Designing a minibinder against immunodominant antigen B

The target is immunodominant antigen B, from the Terrabacteria group.

Target sequence: MKKLSKIVLASSIVFGTVLGANVVNGEGIEKQAEAAQTPWYNYNGYTAPSSNFVLDKNFKTALKYDNVKINGYKLTSNKSAASNEVKVYDQIFYKVSNHKADQVAFNLDGRTVTPQKLINVYGQPVEKPVETAVGKVYKYKVGNKTVQFFVDKGHVYRAQINS

Starting binder sequence: QERDESEEAWIDRAEEVFRSMIRIAEEFVDGDEGNEELRDVLRKFEKKFDRAKSARNKREIKEILLELWMFFFRFDREDFTDVLLSPRQ

Computed backbone of the complex, before any changes:
Amino acid sequence: MKKLSKIVLASSIVFGTVLGANVVNGEGIEKQAEAAQTPWYNYNGYTAPSSNFVLDKNFKTALKYDNVKINGYKLTSNKSAASNEVKVYDQIFYKVSNHKADQVAFNLDGRTVTPQKLINVYGQPVEKPVETAVGKVYKYKVGNKTVQFFVDKGHVYRAQINS
Amino acid sequence: QERDESEEAWIDRAEEVFRSMIRIAEEFVDGDEGNEELRDVLRKFEKKFDRAKSARNKREIKEILLELWMFFFRFDREDFTDVLLSPRQ
């Protein structure tokens, strides 16, 4: 049987993709060694240039398991009473410690992600999308996190994730 | 005709949203921990908004609304967010 995919090599490289992923500047997925066999996602760099990562099934799964890190900040499993706003690249965090945040908002390119693509990955939003002065808002619950996508002119231009 | 909302109309609607968000945030902050610090943050939002409105800077007004939106989740209320985002009932 002739293999139609070259995934054999990618499978060895992708060995940890089922459990986690790294994205550098939004370019590709780079596997790192896993200390635990839990899903995780590590994103580094600007989010707008590579907006498609929010559609990655691994990203959604890592959100569900409280195992997402963006630019050095791991999104916590629950909210903290004390947090400070910090800006890194095109993201805004509410930092709870040097390596943790309970909230992140970030820009997307406004052309890659559409509401239909969101529905394909995240399903139906928890409520009818709300039209506001800052666009149409699609709200999702992923594990214990609330994820909101802001749509203008038929495309998602911003996301916000809250623990 | 079926054209985009005028700049004035959009700014008026954005202000209505902004003032509603501030009013609700102030009610939540009353009697809660960190009350004085949070009130100071809200006053800073109002100053920024007033300046951006006076300058008719739509982009800056939009950014202020988005930052205020993010700030609301500091109170950890999903129903709080739903009330602010819902159309008038």

All structures and outcomes here are computed predictions of the binding interface, not measurements.

1. Is the Glu33Asp candidate predicted to outperform the baseline, the best design so far? Result: No, it performs like the starting design, which remains the baseline. This binder loop position makes no stable target contact with either side chain, so shortening it probably matters little.

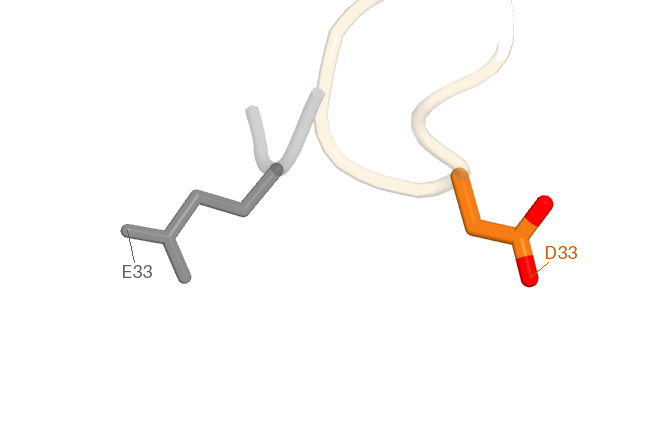
Glu33Asp is shown with the old side chain in gray and the new one in orange; target residues, blue in these close-ups, are too distant to appear here. Each close-up shows one of several predicted models, with close polar atoms joined by dashes; a bond that most other predictions lack is treated as absent in the text.

2. True or false: with Asp82Tyr, the binder is no longer predicted to bind as well as the baseline. Result: False; it does about as well. Asp82, on binder helix 4, lies near the like-charged target Glu127, while tyrosine finds no lasting partner. Binder Glu78 also loses its salt bridge to target Lys141 and hydrogen bond to target Thr146, with no evident net cost.

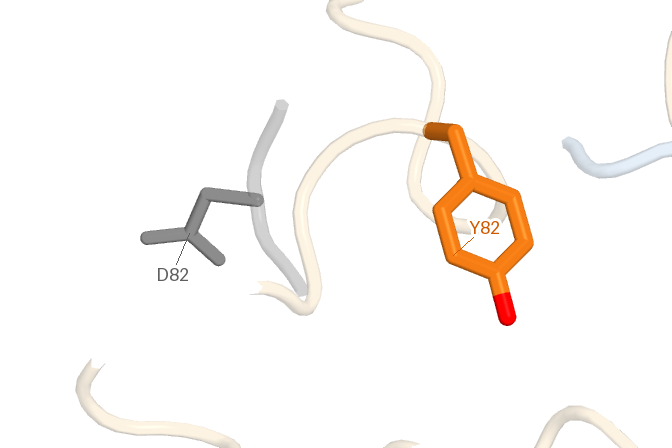
Asp82Tyr is shown with no target residue near enough to draw.

3. Is Leu66Phe with Leu85Val predicted to be beneficial, detrimental or neutral? Result: Detrimental. On binder helix 3, Leu66 rests against target Val134, Phe150 and Arg158. Phenylalanine keeps these and adds target Tyr157, but binder Lys62 loses both that tyrosine and its salt bridge to target Asp152. Loop residue 85 touches target Val130 either way. The larger ring may displace Lys62, though neither mutation is tested alone.

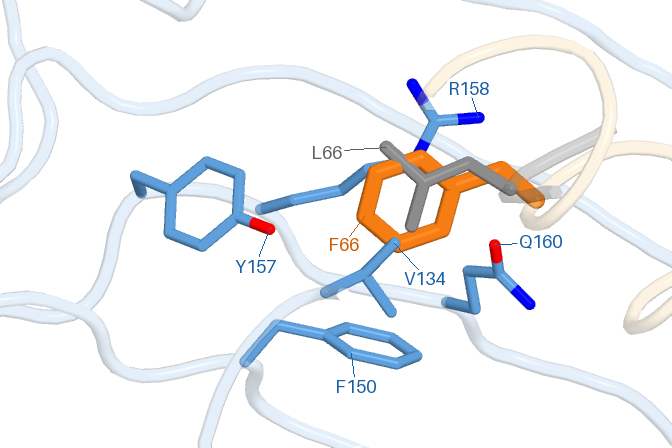
Leu66Phe is shown with target Val134, Phe150, Tyr157 and Arg158.

4. What is the predicted verdict on Trp10Arg with Asp82Ser? Result: Neutral. Trp10, on binder helix 1, only grazes target Ala133, and neither new side chain holds a target contact. Binder Val17 now meets Ala133, while binder Glu78 again loses its polar links. Both mutated positions appear peripheral in this baseline.

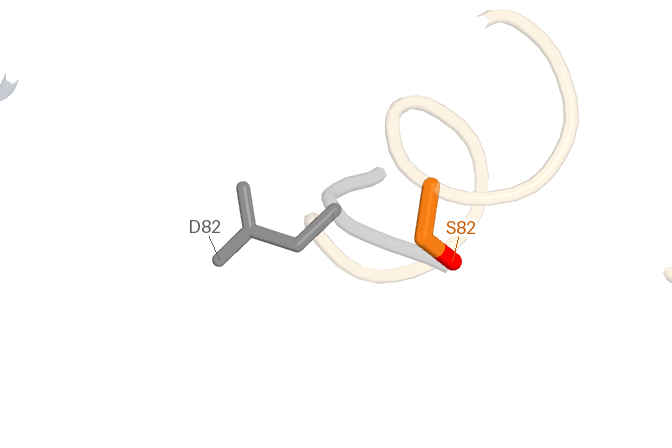
Asp82Ser is shown with no target residue in drawing range.

5. Is Glu78Arg expected to be positive, negative or null for affinity? Result: Null, most likely. Reversing this binder loop charge removes the links to target Lys141 and Thr146, and several helix 3 contacts also lapse. Binder Arg74, however, gains a salt bridge to target Asp102 and hydrogen bonds to the backbone of target Ser80 and Ala82, which may compensate.

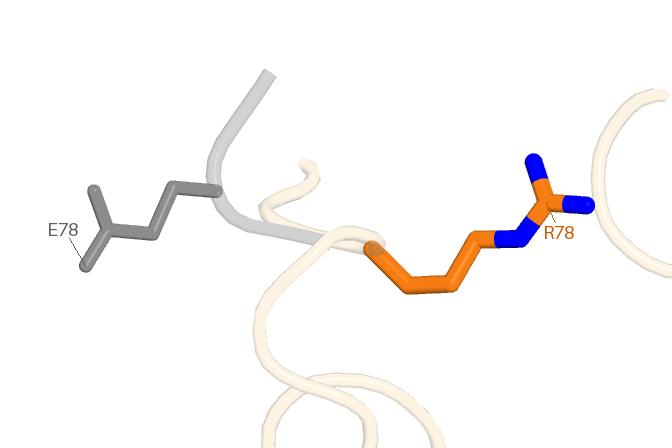
Glu78Arg is shown without any nearby target residue.

6. Does the Leu66Thr candidate outperform the baseline in predicted binding? Result: No, it underperforms by a wide margin. Leucine lies against target Val134, Phe150 and Arg158, whereas the threonine candidate has no reliable bound arrangement. A shorter, more polar side chain probably covers this largely nonpolar patch poorly.

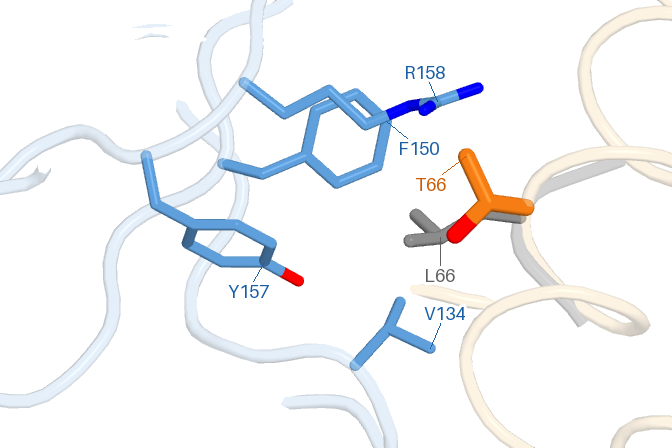
Leu66Thr is overlaid on the earlier pose beside target Val134, Phe150, Tyr157 and Arg158.

7. True or false: Leu65Phe leaves the binder with weaker predicted binding than the baseline. Result: False; it holds about level. On binder helix 3, leucine touches target Val134, and phenylalanine reaches target Ala133 as well. Binder Asp76 gains a salt bridge to target Lys79, while binder Glu78 loses its hydrogen bond. Position 65 seems to have room for the ring without profiting from it.

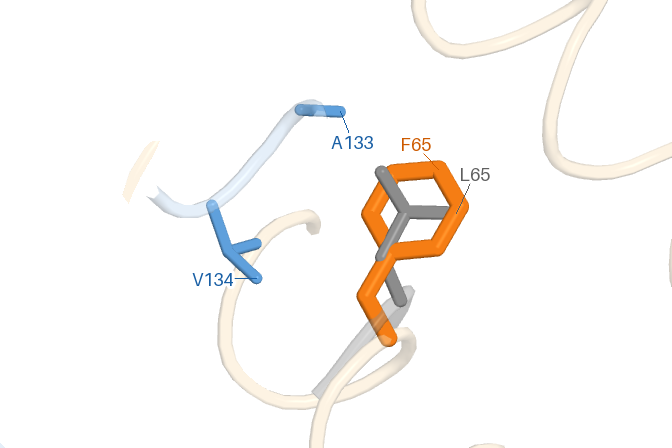
Leu65Phe is shown beside target Ala133 and Val134.

8. Which label fits the predicted effect of Trp69Lys: beneficial, detrimental or neutral? Result: Detrimental, and strongly so. Binder Trp69, on helix 3, spreads across target Thr132, Val134, Val137, Gln148 and Phe150 and hydrogen-bonds to Gln148. With lysine, the binder cannot be placed with confidence. A slender, charged chain is probably a poor substitute for the broad ring on this surface.

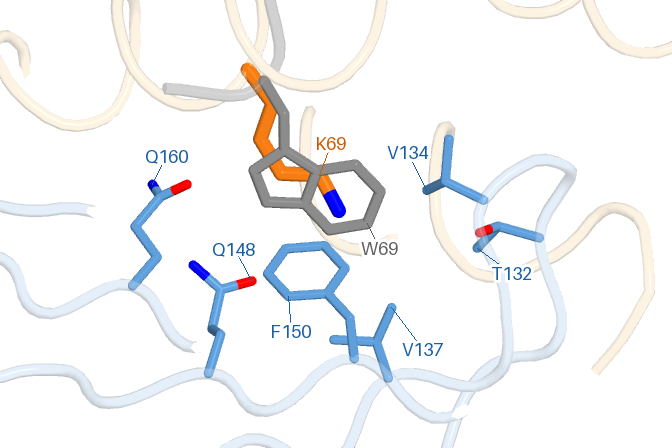
Trp69Lys is overlaid on the earlier pose with target Thr132, Val134, Val137, Gln148 and Phe150.

9. What is the computed verdict on Leu66Asp? Result: Severely detrimental. No dependable binding mode emerges to replace leucine's packing. Although target Arg158 could in principle pair with an acid, burying a charge beside target Val134 and Phe150 is likely costly. Together with the threonine candidate, this suggests that binder position 66 needs a hydrophobic side chain.

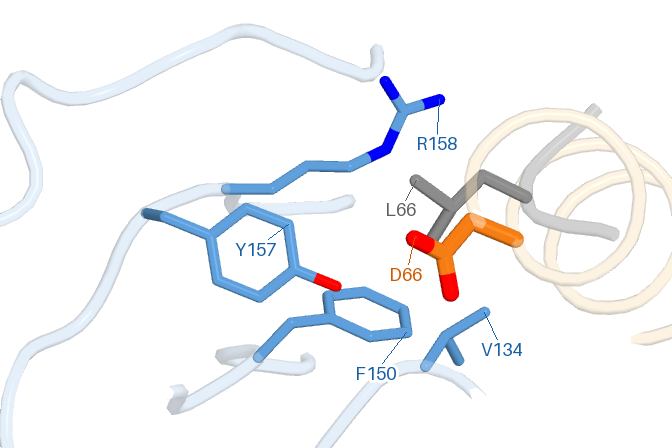
Leu66Asp is overlaid on the earlier pose near target Val134, Phe150, Tyr157 and Arg158.

10. Does Asp76Lys with Glu78Ile rate as positive, negative or null for predicted affinity? Result: Negative, most likely. Binder Asp76 loses its contact with target Lys79, Glu78's polar links vanish, and neither new loop residue engages the target steadily. The binder shifts, bringing its Arg77 near the like-charged Lys79 and costing its Trp69 the contact with target Val134. Added positive charge near Lys79 may be unwelcome, but the two mutations cannot be separated.

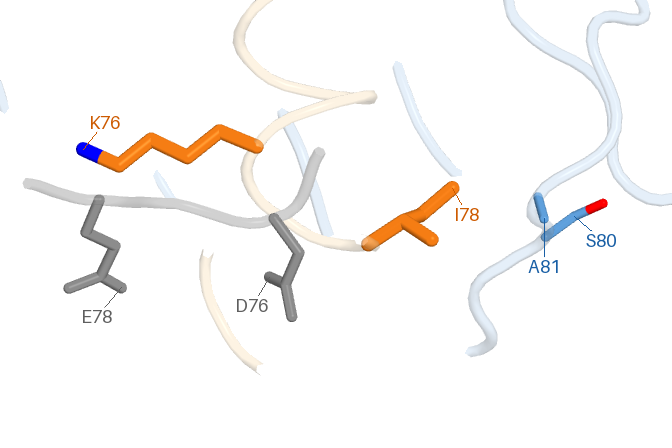
Asp76Lys and Glu78Ile are shown with target Ser80 and Ala81.

11. Is the Lys62Trp candidate expected to outperform the baseline at binding? Result: No, it falls far short. Lys62, on binder helix 3, lays its chain against target Val134 and Tyr157 and forms a salt bridge with target Asp152. The tryptophan candidate yields no trustworthy complex. Its ring cannot supply the charge pair and may be too bulky here.

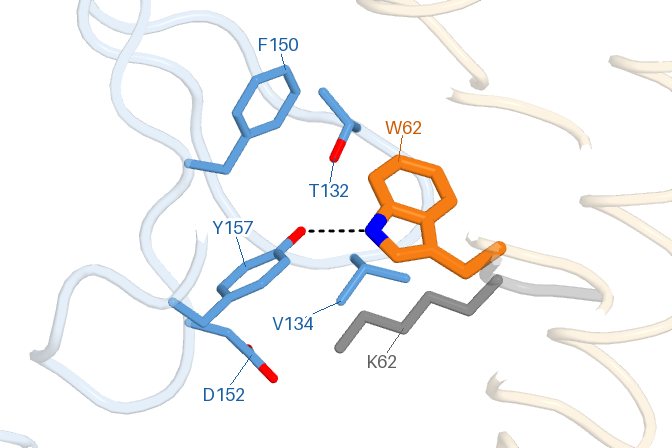
Lys62Trp is shown with target Val134, Phe150, Asp152 and Tyr157.

12. True or false: with Asp82Lys, predicted binding no longer matches the baseline. Result: False; the two are comparable. The swap removes a like charge near target Glu127, but lysine forms no stable bridge in return. With tyrosine and serine also tolerated, binder position 82 appears to contribute little.

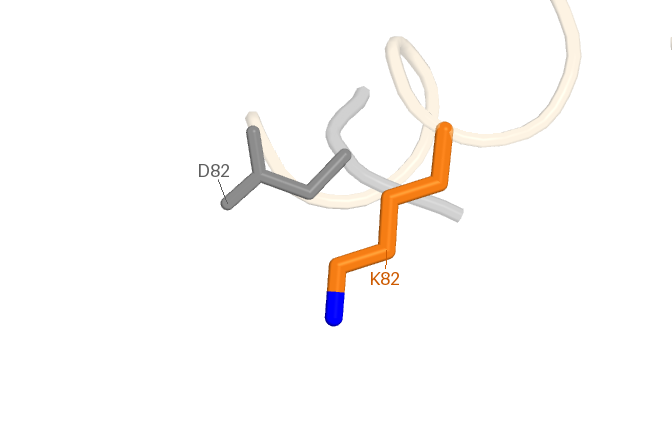
Asp82Lys is shown with no target residue close enough to include.

13. Is Met70Tyr with Phe73His modelled as beneficial, detrimental or neutral? Result: Detrimental. Met70, on binder helix 3, nestles among target Ile92, Phe93, Tyr94, Gln103, Val104, Ala105 and Gln160. Tyrosine keeps most of these and adds hydrogen bonds to the target backbone. Histidine retains target Asn162 but loses Phe73's packing with target Thr146 and Gln148 and its backbone hydrogen bond to target Lys79. The binder shifts, and its Trp69 leaves target Thr132. Either mutation could be responsible, and the extra hydrogen bonds do not rescue the pair.

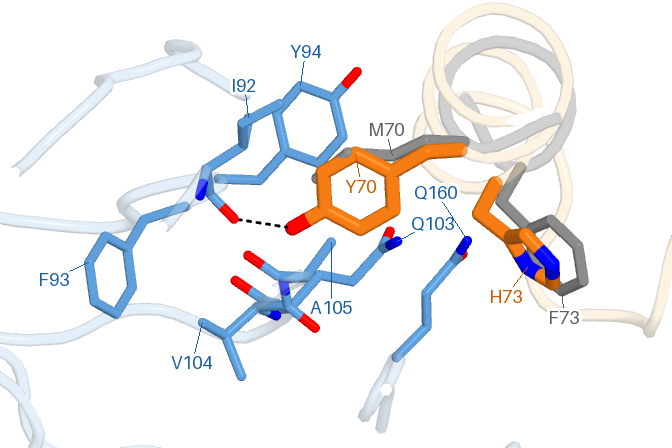
Met70Tyr and Phe73His are shown with target Ile92, Tyr94, Gln103, Val104, Ala105 and Gln160.

14. What verdict do the predictions give on Leu65Trp with Trp69Phe? Result: Heavily detrimental. Both original binder residues touch target Val134, and the candidate has no credible docked position. Phenylalanine offers less surface than Trp69 and cannot hydrogen-bond to target Gln148, while tryptophan at 65 may crowd the interface. Their separate effects are unknown.

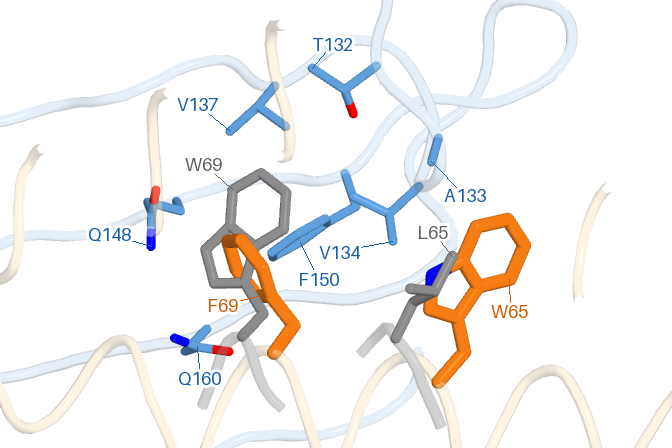
Leu65Trp and Trp69Phe are shown with target Thr132, Ala133, Val134, Gln148 and Phe150.

15. Is Arg74Lys positive, negative or null for computed affinity? Result: Most likely positive, by a large margin, and this candidate becomes the baseline. Arg74, on binder helix 3, only brushes target Lys79, Ser83 and Gln103. Lysine hydrogen-bonds to the backbone of target Ala81 and Ser83 and to the Ser83 side chain, and rests on target Tyr94. Binder Leu84 gains contact with target Thr132, while binder Glu78's polar links disappear. Since the charge is unchanged, the gain probably reflects how well the smaller amino group fits against the target loop.

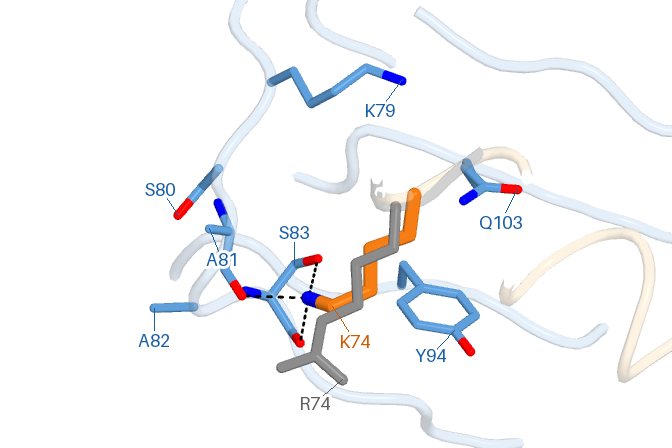
Arg74Lys is shown with target Lys79, Ala81, Ser83, Tyr94 and Gln103.

16. Does the candidate with Phe71Leu and Phe73Asn outperform the new baseline in predicted binding? Result: Yes, it outperforms, and both mutations are carried forward. Binder position 71 only skims target Tyr94 before and after. Asn73 gives up packing with target Thr146 and Gln148, keeps its contacts with target Lys79 and Asn162, and adds a hydrogen bond to target Gln103. A small amide plausibly suits these polar neighbors, although neither mutation can be credited alone.

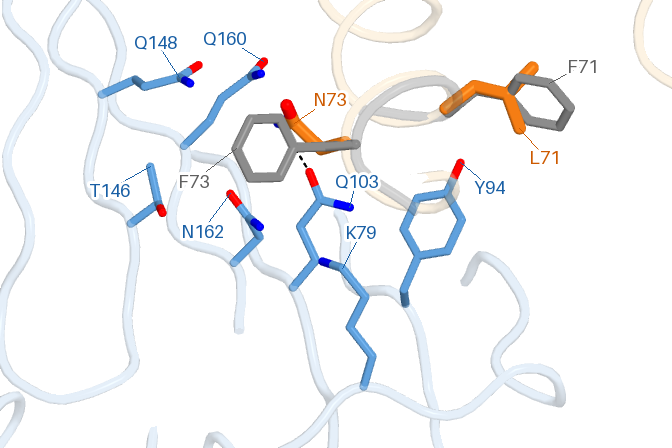
Phe71Leu and Phe73Asn are shown with target Lys79, Tyr94, Gln103, Thr146, Gln148 and Asn162.

17. True or false: with Met70Phe and Thr81Glu, the binder is no longer expected to bind as well as the baseline. Result: True, it is predicted to bind less well, so the baseline stands. Phenylalanine keeps methionine's contacts and adds target Phe93, Val104 and Gln160. On binder helix 4, Thr81 has no stable partner, whereas glutamate bridges to target Lys139 but approaches the like-charged target Glu127. Binder Glu63 loses a salt bridge to target Arg158, and binder Asn73 and Lys74 lose their hydrogen bonds to target Gln103 and Ala81, respectively. These losses may outweigh the added packing, whichever mutation causes them.

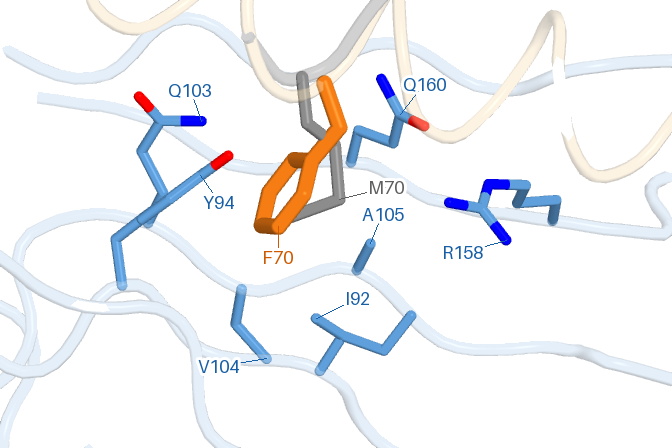
Met70Phe is shown with target Ile92, Tyr94, Gln103, Val104, Ala105 and Gln160.

The best design overall is candidate 16, carrying Phe71Leu, Phe73Asn and Arg74Lys. It is predicted to bind far better than the starting design, through a confidently modelled interface.

Final binder sequence: QERDESEEAWIDRAEEVFRSMIRIAEEFVDGDEGNEELRDVLRKFEKKFDRAKSARNKREIKEILLELWMLFNKFDREDFTDVLLSPRQ

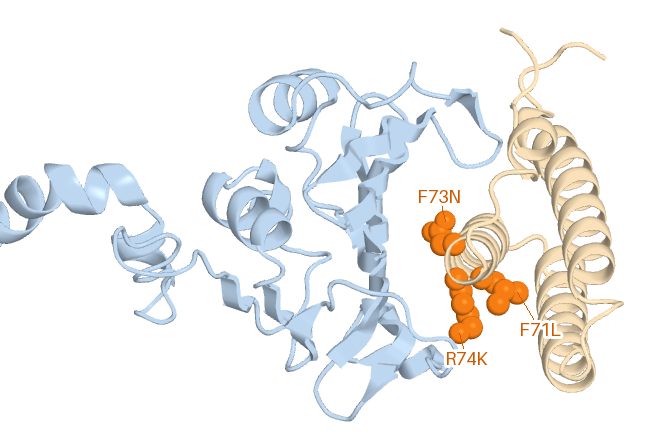
The final complex shows the target in pale blue, the binder in pale orange and the mutated side chains as orange spheres.

The predictions favor an interface carried by binder helix 3. At one end, Lys62 supplies a positive charge for target Asp152, Leu66 a medium-sized hydrophobic group for target Val134 and Phe150, and Trp69 a broad ring over the adjoining surface. Further along, they favor flexible Met70 among target Ile92, Tyr94 and Ala105, and Lys74 rather than arginine against the target loop at Ala81 and Ser83. Asn73 beside target Gln103 is favored in combination with Leu71.

The predictions argue against tryptophan at binder position 62, short polar or acidic residues at 66, and lysine at 69. Aromatic rings at 66 and 70 also warrant caution, since they add contacts yet appear only in paired mutations that fare worse. The substitutions tried singly at 33, 65, 78 and 82 make little predicted difference.